The target was the endonuclease domain of the replication-associated protein (Rep) from beak and feather disease virus.

Target sequence: GSGCRRWCFTLNNPTDGEIEFVRSLGPDEFYYAIVGREKGEQGTPHLQGYFHFKNKKRLSALKKLLPRAHFERAKGSDADNEKYCSKEGDVILTLGIV

Starting minibinder: MANEPDEESYSRYTPEEWALYWAMRKEMGIDPPPGFDPEKPPEDEDSELARQMLAQLRAELAEFRRRA

Here is the predicted structure of the unmutated complex.
């Protein structure tokens, strides 16, 4: 209903500033977070991320945090999303543990 | 603006918009996340933000296609 604790996102063509902002995130609001950089073979470079917040967030709050990211409510577990977000091996943020 | 009920607040996208959103992501090489359901649009309440996200994705796809 009023929000969700678990969100996946994609940030296409991330700027250096956006990457550094993501790297700077601390653990205070998260049970778990993971973000990977993905090149996409014939696609666009992007960040692939998963946030498990301690408190429910609405989509609008997520867009304030990362305005250019595309967010969806997550459907898989923390472990599913860890595998998904780290699939290309270039992990730029890990907060907490699965 | 009138204080009418916001019936679009229960679904961020129509099925057609949802299919388009994922087709555009697929063209750009973005894999579907775990638990993706192409027939079930998200139940988020903010249809204005959804339209903004579709427009943004269209612009990103146009940039991808121009890749120079």
């Amino acid at each position: 209903g009023s929000g969700c604790r678990r969100w996946c996102f994609t940030l296409n063509n991330p700027t250096d500033g956006e990457i550094e902002f993501v790297r700077s995130l601390g653990p205070d609001e998260f049970y778990y977070a993971i973000v990977g950089r993905e090149k996409g073979e014939q696609g666009t470079p992007h960040l692939q991320g998963y946030f498990h917040f301690k408190n429910k967030k609405r989509l609008s709050a997520l867009k304030k945090l990362l305005p250019r990211a595309h967010f969806e409510r997550a459907k898989g577990s923390d472990a599913d999303n860890e595998k998904y977000c780290s699939k290309e091996g270039d992990v730029i943020l890990t907060l907490g543990i699965v | 603006m009138a204080n009418e009920p916001d019936e679009e607040s229960y679904s961020r996208y129509t099925p057609e918009e949802w299919a388009l959103y994922w087709a555009m992501r697929k063209e750009m090489g973005i894999d579907p996340p775990p638990g993706f359901d192409p027939e079930k649009p998200p139940e988020d309440e903010d249809s204005e933000l959804a339209r903004q996200m579709l427009a943004q994705l269209r612009a990103e796809l146009a940039e991808f296609r121009r890749r120079a």

All structures and affinity outcomes here are predictions, with no experimental measurements behind them.

Round 1 introduced P32Y/P34E into a binder loop, where Pro32 grazed target Tyr84 and Pro34 rested against target Asp80, Asn81 and Tyr84. Predicted affinity was far lower, and the starting design remained the baseline. No reliable bound structure emerged. Removing both prolines may have loosened the loop, and the new glutamate may have been repelled by target Asp80.

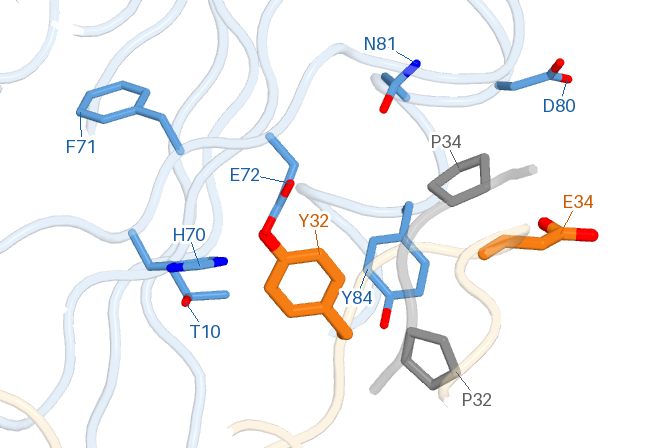
P32Y/P34E with target Thr10, His70, Phe71, Glu72, Asp80, Asn81 and Tyr84, showing old side chains in gray, new ones in orange and target residues in blue. Here and below, any dashes link polar atoms that lie close in one sampled model; some don't hold up in repeat predictions, and the text doesn't count them.

Round 2 changed both binder helices with R25F/M53Q. Arg25, in the first, had hydrogen-bonded to target Thr10, while Met53, in the second, lay against target Leu59, Lys63 and His70. The pair outperformed the start in silico and became the baseline. Phe25 packed against target Thr10 and His70. Gln53 still touched target Leu59 and His70 and added hydrogen bonds to target Glu72 and the Phe71 backbone. An aromatic ring can cover a strand surface, and an amide can satisfy polar groups that methionine cannot, so either mutation may have helped.

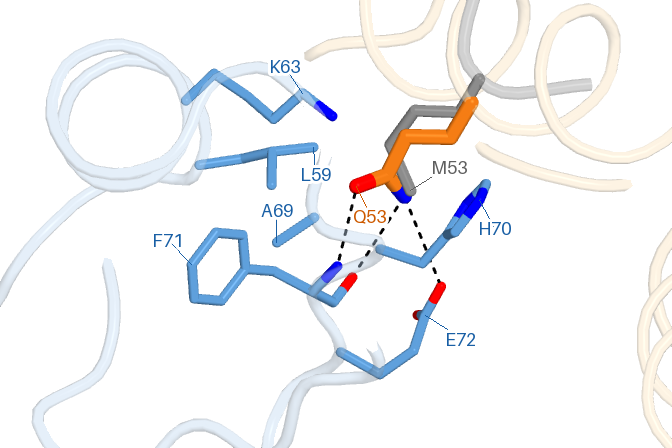
M53Q among target Leu59, Lys63, His70, Phe71 and Glu72.

Round 3 tested I30N/A50L. Binder loop residue Ile30 had sat against target Thr10 and His46, and Ala50, in the second helix, only brushed target Leu59. The variant ranked lower and was dropped. Asn30 hydrogen-bonded to target Asn12 and His46 in a shifted pose, while Leu50 remained marginal. The new polar bonds apparently did not compensate for the lost isoleucine packing, although the leucine could also have contributed.

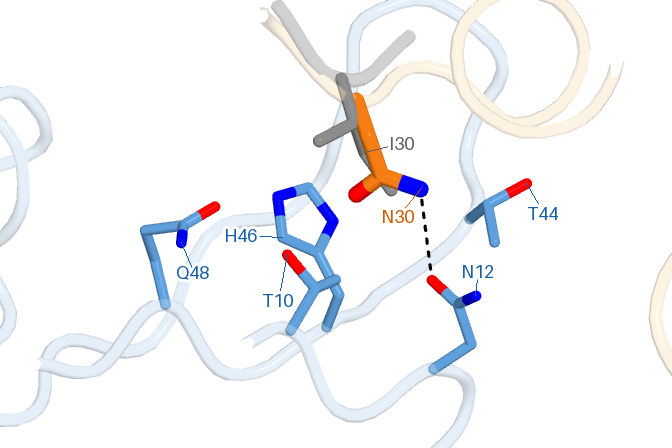
I30N beside target Thr10, Asn12, Thr44, His46 and Gln48.

In round 4, I30M/F64N replaced the same isoleucine along with binder Phe64, which leaned from the second helix onto the target loop at Gly43 and Thr44. This was expected to reduce affinity, so the baseline stood. Met30 reached target His46 but not Thr10, and Asn64 hydrogen-bonded to target Thr44. The binder shifted, and its Phe25 also lost target Thr10. The branched isoleucine, the phenyl ring or both probably helped seat it.

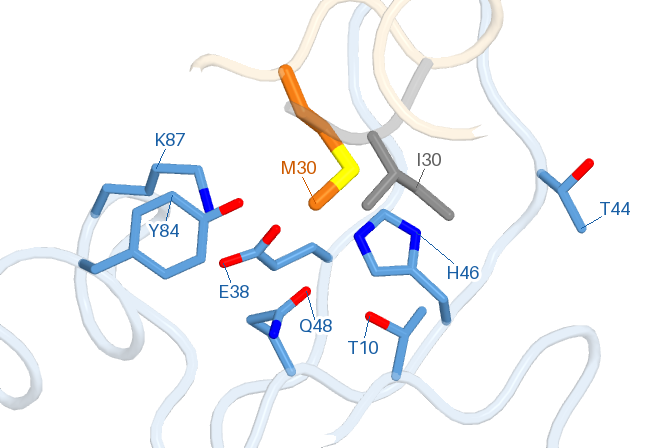
I30M with nearby target residues, including Thr10, His46 and Tyr84.

Round 5 made A50M alone, at the binder alanine that skimmed target Leu59. Predicted affinity was essentially unchanged, and the mutation was not kept. Met50 now made fuller contact with that leucine, but the added hydrophobic packing seemed to be worth little.

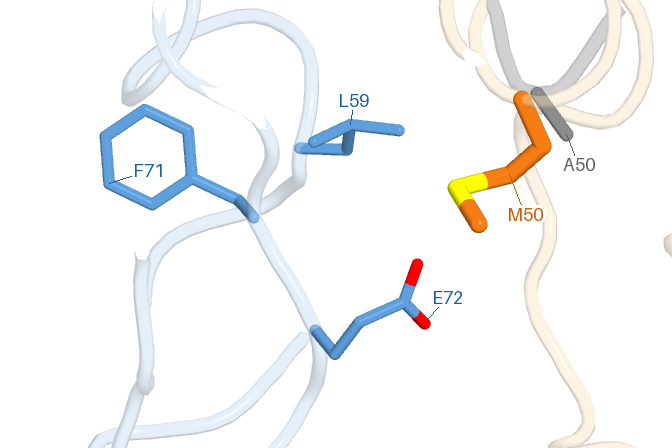
A50M near target Leu59, Phe71 and Glu72.

Round 6 brought S9G to a binder loop serine with no lasting target contact. It ranked about level with the baseline, which was retained. Gly9 was equally detached, suggesting that the hydroxyl had no role at the interface.

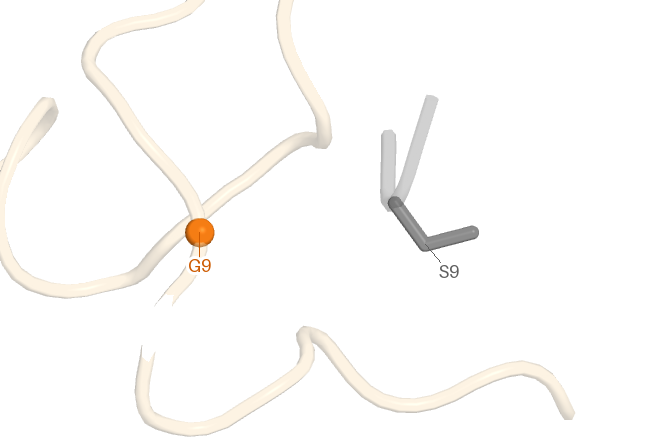
S9G, with the old binder laid onto the new pose and no target residue close enough to draw.

Round 7 combined P33L/E43Y in the loop between the binder helices. Pro33 had nestled against target Cys8 and Tyr84, whereas Glu43 hardly reached target Arg73. The combination underperformed in silico and was set aside. Leu33 touched target Cys8 and Glu72 but not Tyr84, and Tyr43 stayed peripheral. Binder Pro34 also lost its backbone hydrogen bond to target Gly76 and its contact with Asp80, hinting that the rigid ring at position 33 had positioned its neighbor.

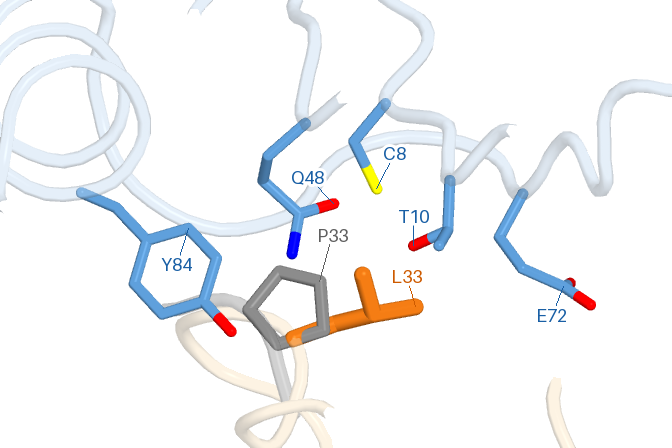
P33L among target Cys8, Thr10, Gln48, Glu72 and Tyr84.

Round 8 placed M28N/G29N at the end of the binder's first helix. Met28 had contacted target Asn12 and Thr44, with a backbone-to-backbone hydrogen bond to the latter, and Gly29 lightly touched target Gly43 and His46. The design ranked far lower and was discarded. It could not be placed on the target with confidence. Losing methionine packing, or crowding a turn that suited glycine, might have been responsible.

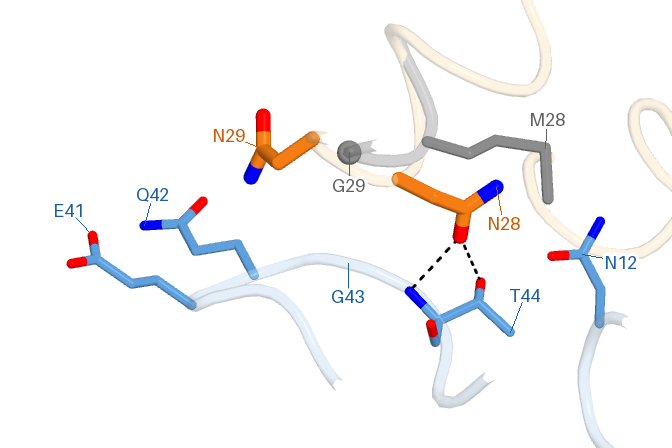
M28N/G29N by target Asn12, Glu41, Gln42, Gly43 and Thr44.

Round 9 tried R12G/F25I. Binder loop residue Arg12 had formed a salt bridge with target Glu72 and a hydrogen bond to the target Phe71 backbone, while Phe25 covered target Thr10 and His70. Predicted affinity was lower, leaving the baseline in place. Neither replacement held a steady contact. Glycine has no side chain to offer, and isoleucine probably lacked the ring's reach, but the two losses could not be weighed separately.

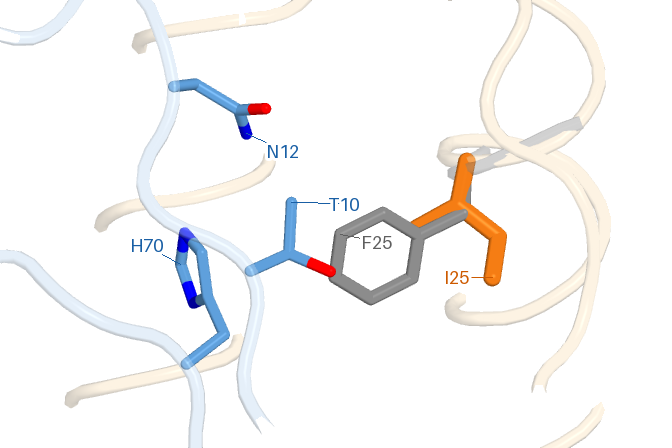
F25I with target Thr10, Asn12 and His70.

Round 10 examined Q53R. The binder glutamine had touched target Leu59 and His70 and hydrogen-bonded to Glu72 and the Phe71 backbone. Arginine underperformed in silico, so glutamine stayed. Arg53 kept the Leu59 contact and the backbone bond and formed a salt bridge with target Glu72, but no longer lay against His70. Nearby, binder Leu49 lost target Leu59 and Ser60. The longer side chain may have disturbed the local fit more than charge pairing could repay.

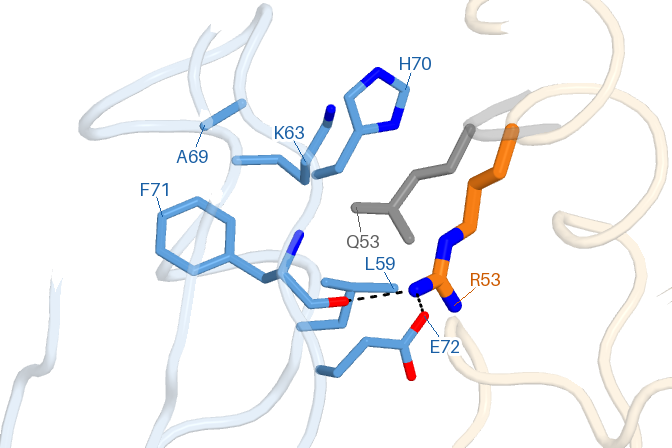
Q53R among target Leu59, Lys63, His70, Phe71 and Glu72.

Round 11 applied F36I to a binder loop phenylalanine that pressed against target Cys8, Glu72 and Lys75. The mutation was expected to enhance affinity and joined R25F/M53Q in the baseline. Ile36 only skimmed those residues and target Arg73. Binder Trp22 gained contact with target Glu72, while binder Tyr21 lost its hydrogen bond there. A smaller side chain perhaps let the first helix settle better, though the contacts gave no clear explanation.

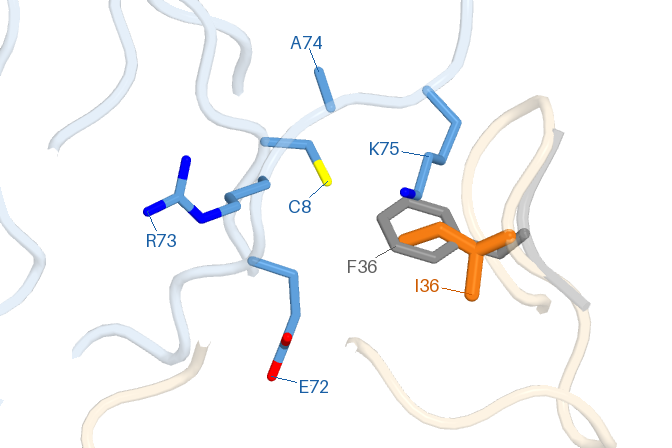
F36I beside target Cys8, Glu72, Arg73, Ala74 and Lys75.

Round 12 paired E45P/Q56A. Binder loop residue Glu45 had no stable partner in this baseline, while Gln56, in the second helix, touched target Arg68 and His70 and hydrogen-bonded to the Arg68 backbone. Predicted affinity was much lower, and neither mutation was kept. No dependable complex was obtained. Proline may have distorted the approach to the helix, and alanine could not have supplied the glutamine's hydrogen bond.

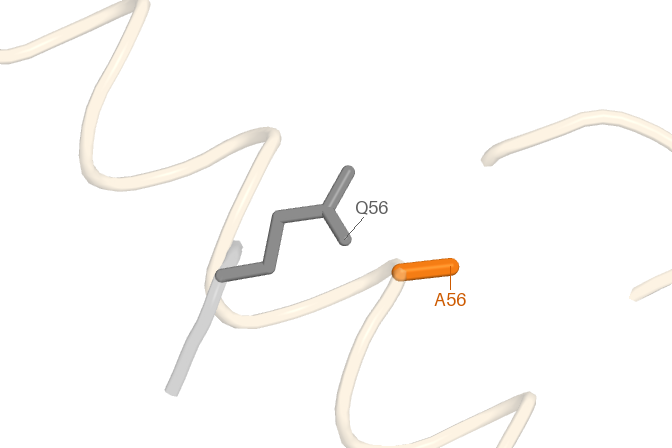
Q56A, with the old binder overlaid on the new pose and no target residue within drawing range.

Round 13 substituted P33V/E60H. Binder Pro33 had rested on target Cys8 and Tyr84, and Glu60, in the second helix, contacted and hydrogen-bonded to target Asn12 and His70. This variant ranked far below the baseline and was abandoned. Its binding mode was uncertain. A less rigid loop or the loss of a carboxylate bridging the target's polar side chains could each have explained the drop.

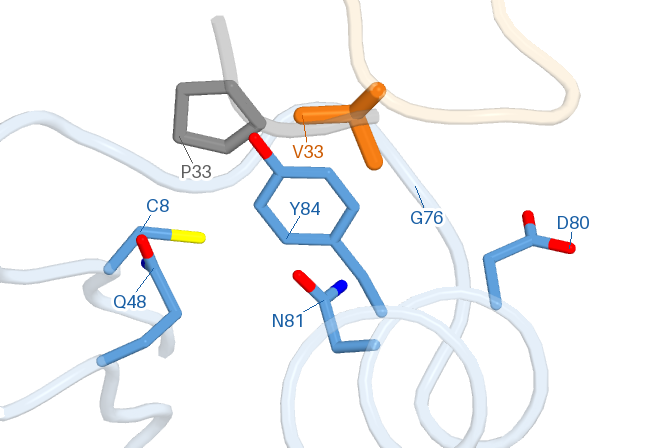
P33V with target Cys8, Gln48, Gly76, Asp80, Asn81 and Tyr84.

Round 14 introduced W18R/G35E. Trp18, in the binder's first helix, had lain against target Glu72, and loop residue Gly35 just reached target Lys75. The pair underperformed severely in silico and was not retained. Although each new charge was opposite to that of its target neighbor, no credible pose resulted. Tryptophan's bulk or glycine's backbone freedom may have been needed to maintain the binder's shape.

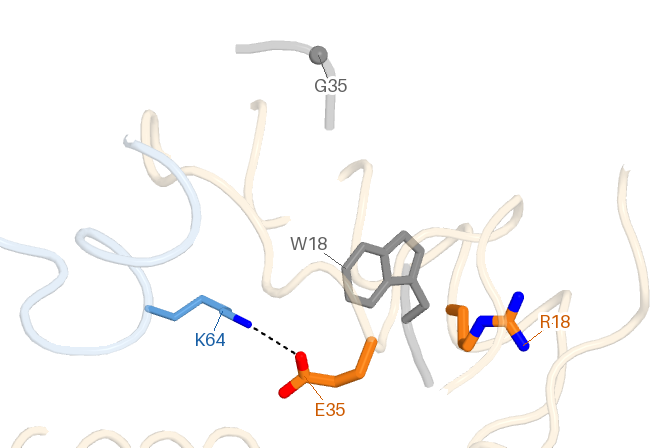
W18R/G35E with target Lys64, the old binder laid onto the new pose.

Round 15 put E7P into the binder's N-terminal loop, where the glutamate had no persistent target contact. Predicted affinity hardly moved, and the baseline was kept. Pro7 also found no partner. Elsewhere, binder Arg67 gained a hydrogen bond to target Asn13 and binder Asp44 lost a salt bridge to target Arg73, changes that may have offset each other.

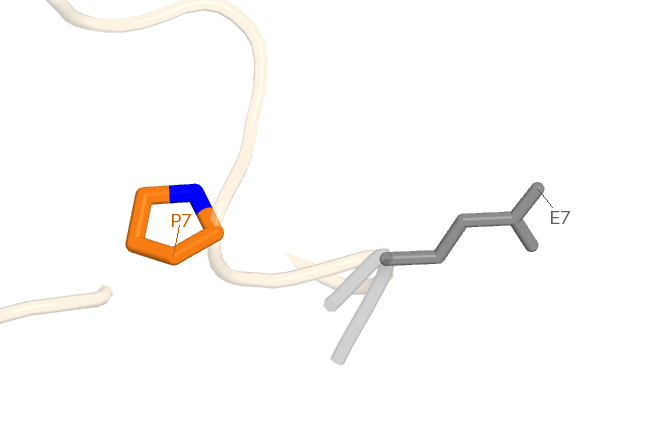
E7P, with the old binder superimposed on the new pose and no target residue near enough to show.

Round 16 tested P32I/Q56Y. Binder Pro32 had glanced off target Tyr84, and Gln56 had engaged target His70 and Arg68, including the latter's backbone. The mutations were expected to reduce affinity sharply and were dropped. With no trustworthy structure, the cause remained open: the loop may have needed its proline, or tyrosine may have been too bulky for the glutamine's place.

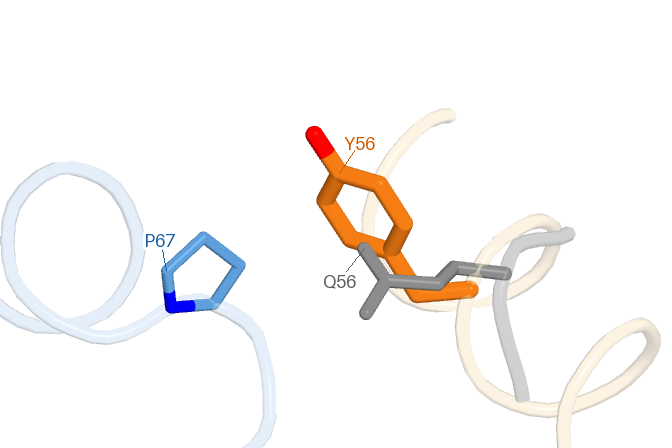
Q56Y with target Pro67, the old binder overlaid on the new pose.

Round 17 altered the binder's second helix with L49F/Q56S. Leu49 had touched target Leu59 and Ser60, and Gln56 still held target Arg68 and His70. The result was a near tie in silico, so the baseline stayed. Phe49 extended the leucine's contacts to target Lys63, while Ser56 merely grazed target His70. The larger ring may have compensated for the lost hydrogen bond, or that bond mattered little. Either way, rounds 12 and 16 had not shown Gln56 to be indispensable.

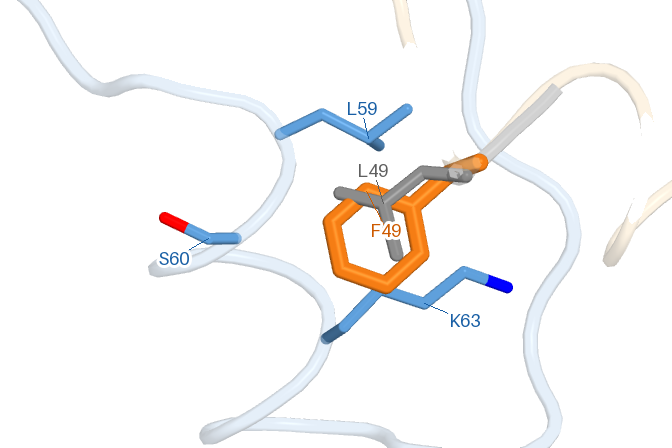
L49F beside target Leu59, Ser60 and Lys63.

Round 18 combined A50M/R58M in the same helix, where neither binder Ala50 nor binder Arg58 was in steady contact with the target. The design ranked slightly higher and became the baseline. Met50 brushed target Leu59, and Met58 remained unengaged. Binder Tyr21 traded a hydrogen bond to target His70 for one to Glu72, and binder Glu45 gained a salt bridge with target Arg73. Since A50M alone had been neutral on an earlier baseline, the small gain may have come indirectly from R58M or from the combination.

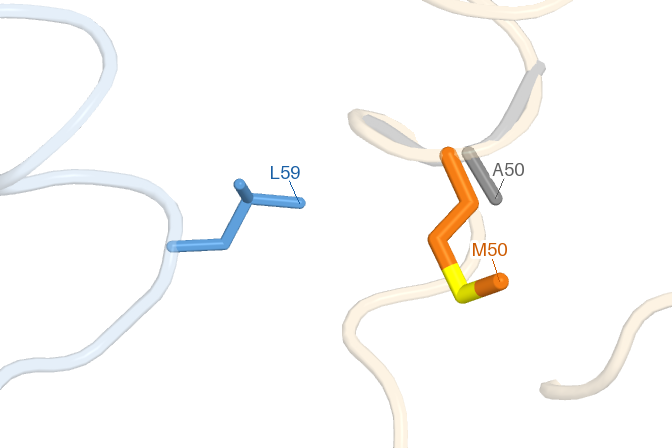
A50M next to target Leu59.

Round 19 made E8N/S11D at binder loop positions that lacked stable target contacts. Predicted affinity was about the same, and the pair was not adopted. Neither new residue engaged the target, which probably explained the indifference, despite some reshuffling of contacts elsewhere.

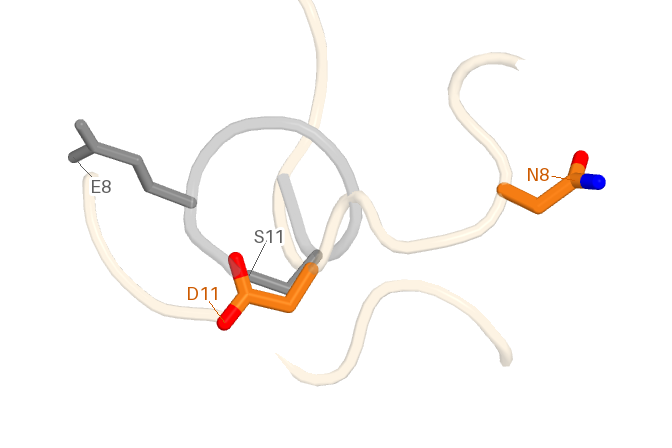
E8N/S11D, with the old binder laid onto the new pose and no target residue close enough to appear.

The best design came from round 18 and carried R25F/F36I/A50M/M53Q/R58M. It ranked far higher than the start, with a confidently predicted interface.

Final sequence: MANEPDEESYSRYTPEEWALYWAMFKEMGIDPPPGIDPEKPPEDEDSELMRQQLAQLMAELAEFRRRA

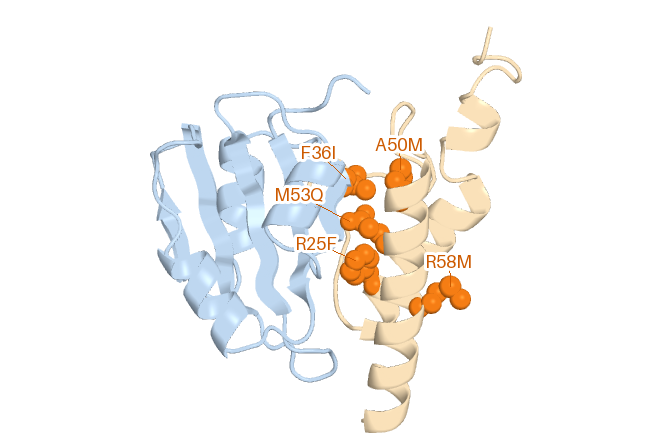
The final complex, with the target pale blue, the binder pale orange and side chains that differ from the start as orange spheres.

Overall, the predictions favored a binder that covered the target's strands with hydrophobic side chains and met their polar groups with well-fitted partners. That meant an aromatic ring at binder position 25 over target Thr10 and His70, isoleucine at 30 against target Thr10 and His46, and binder Trp18, Tyr21 and Trp22 around target Glu72. Glutamine at 53 bonded to target Glu72 and the Phe71 backbone, and glutamate at 60 to target Asn12 and His70. Binder Met28 and Phe64 held the target loop around Thr44, while binder Pro33 and Pro34 met target Tyr84.

The clearest preferences, from single mutations, were glutamine over arginine at 53 and isoleucine over phenylalanine at 36; the others rested on paired mutations or modelled contacts. Binder positions 7, 8, 9 and 11 tolerated the changes tried. The predictions disfavored replacing the prolines at 32 to 34, and exchanging hydrophobic contact residues at 18, 28, 30 or 64 for polar ones, even where a new hydrogen bond formed.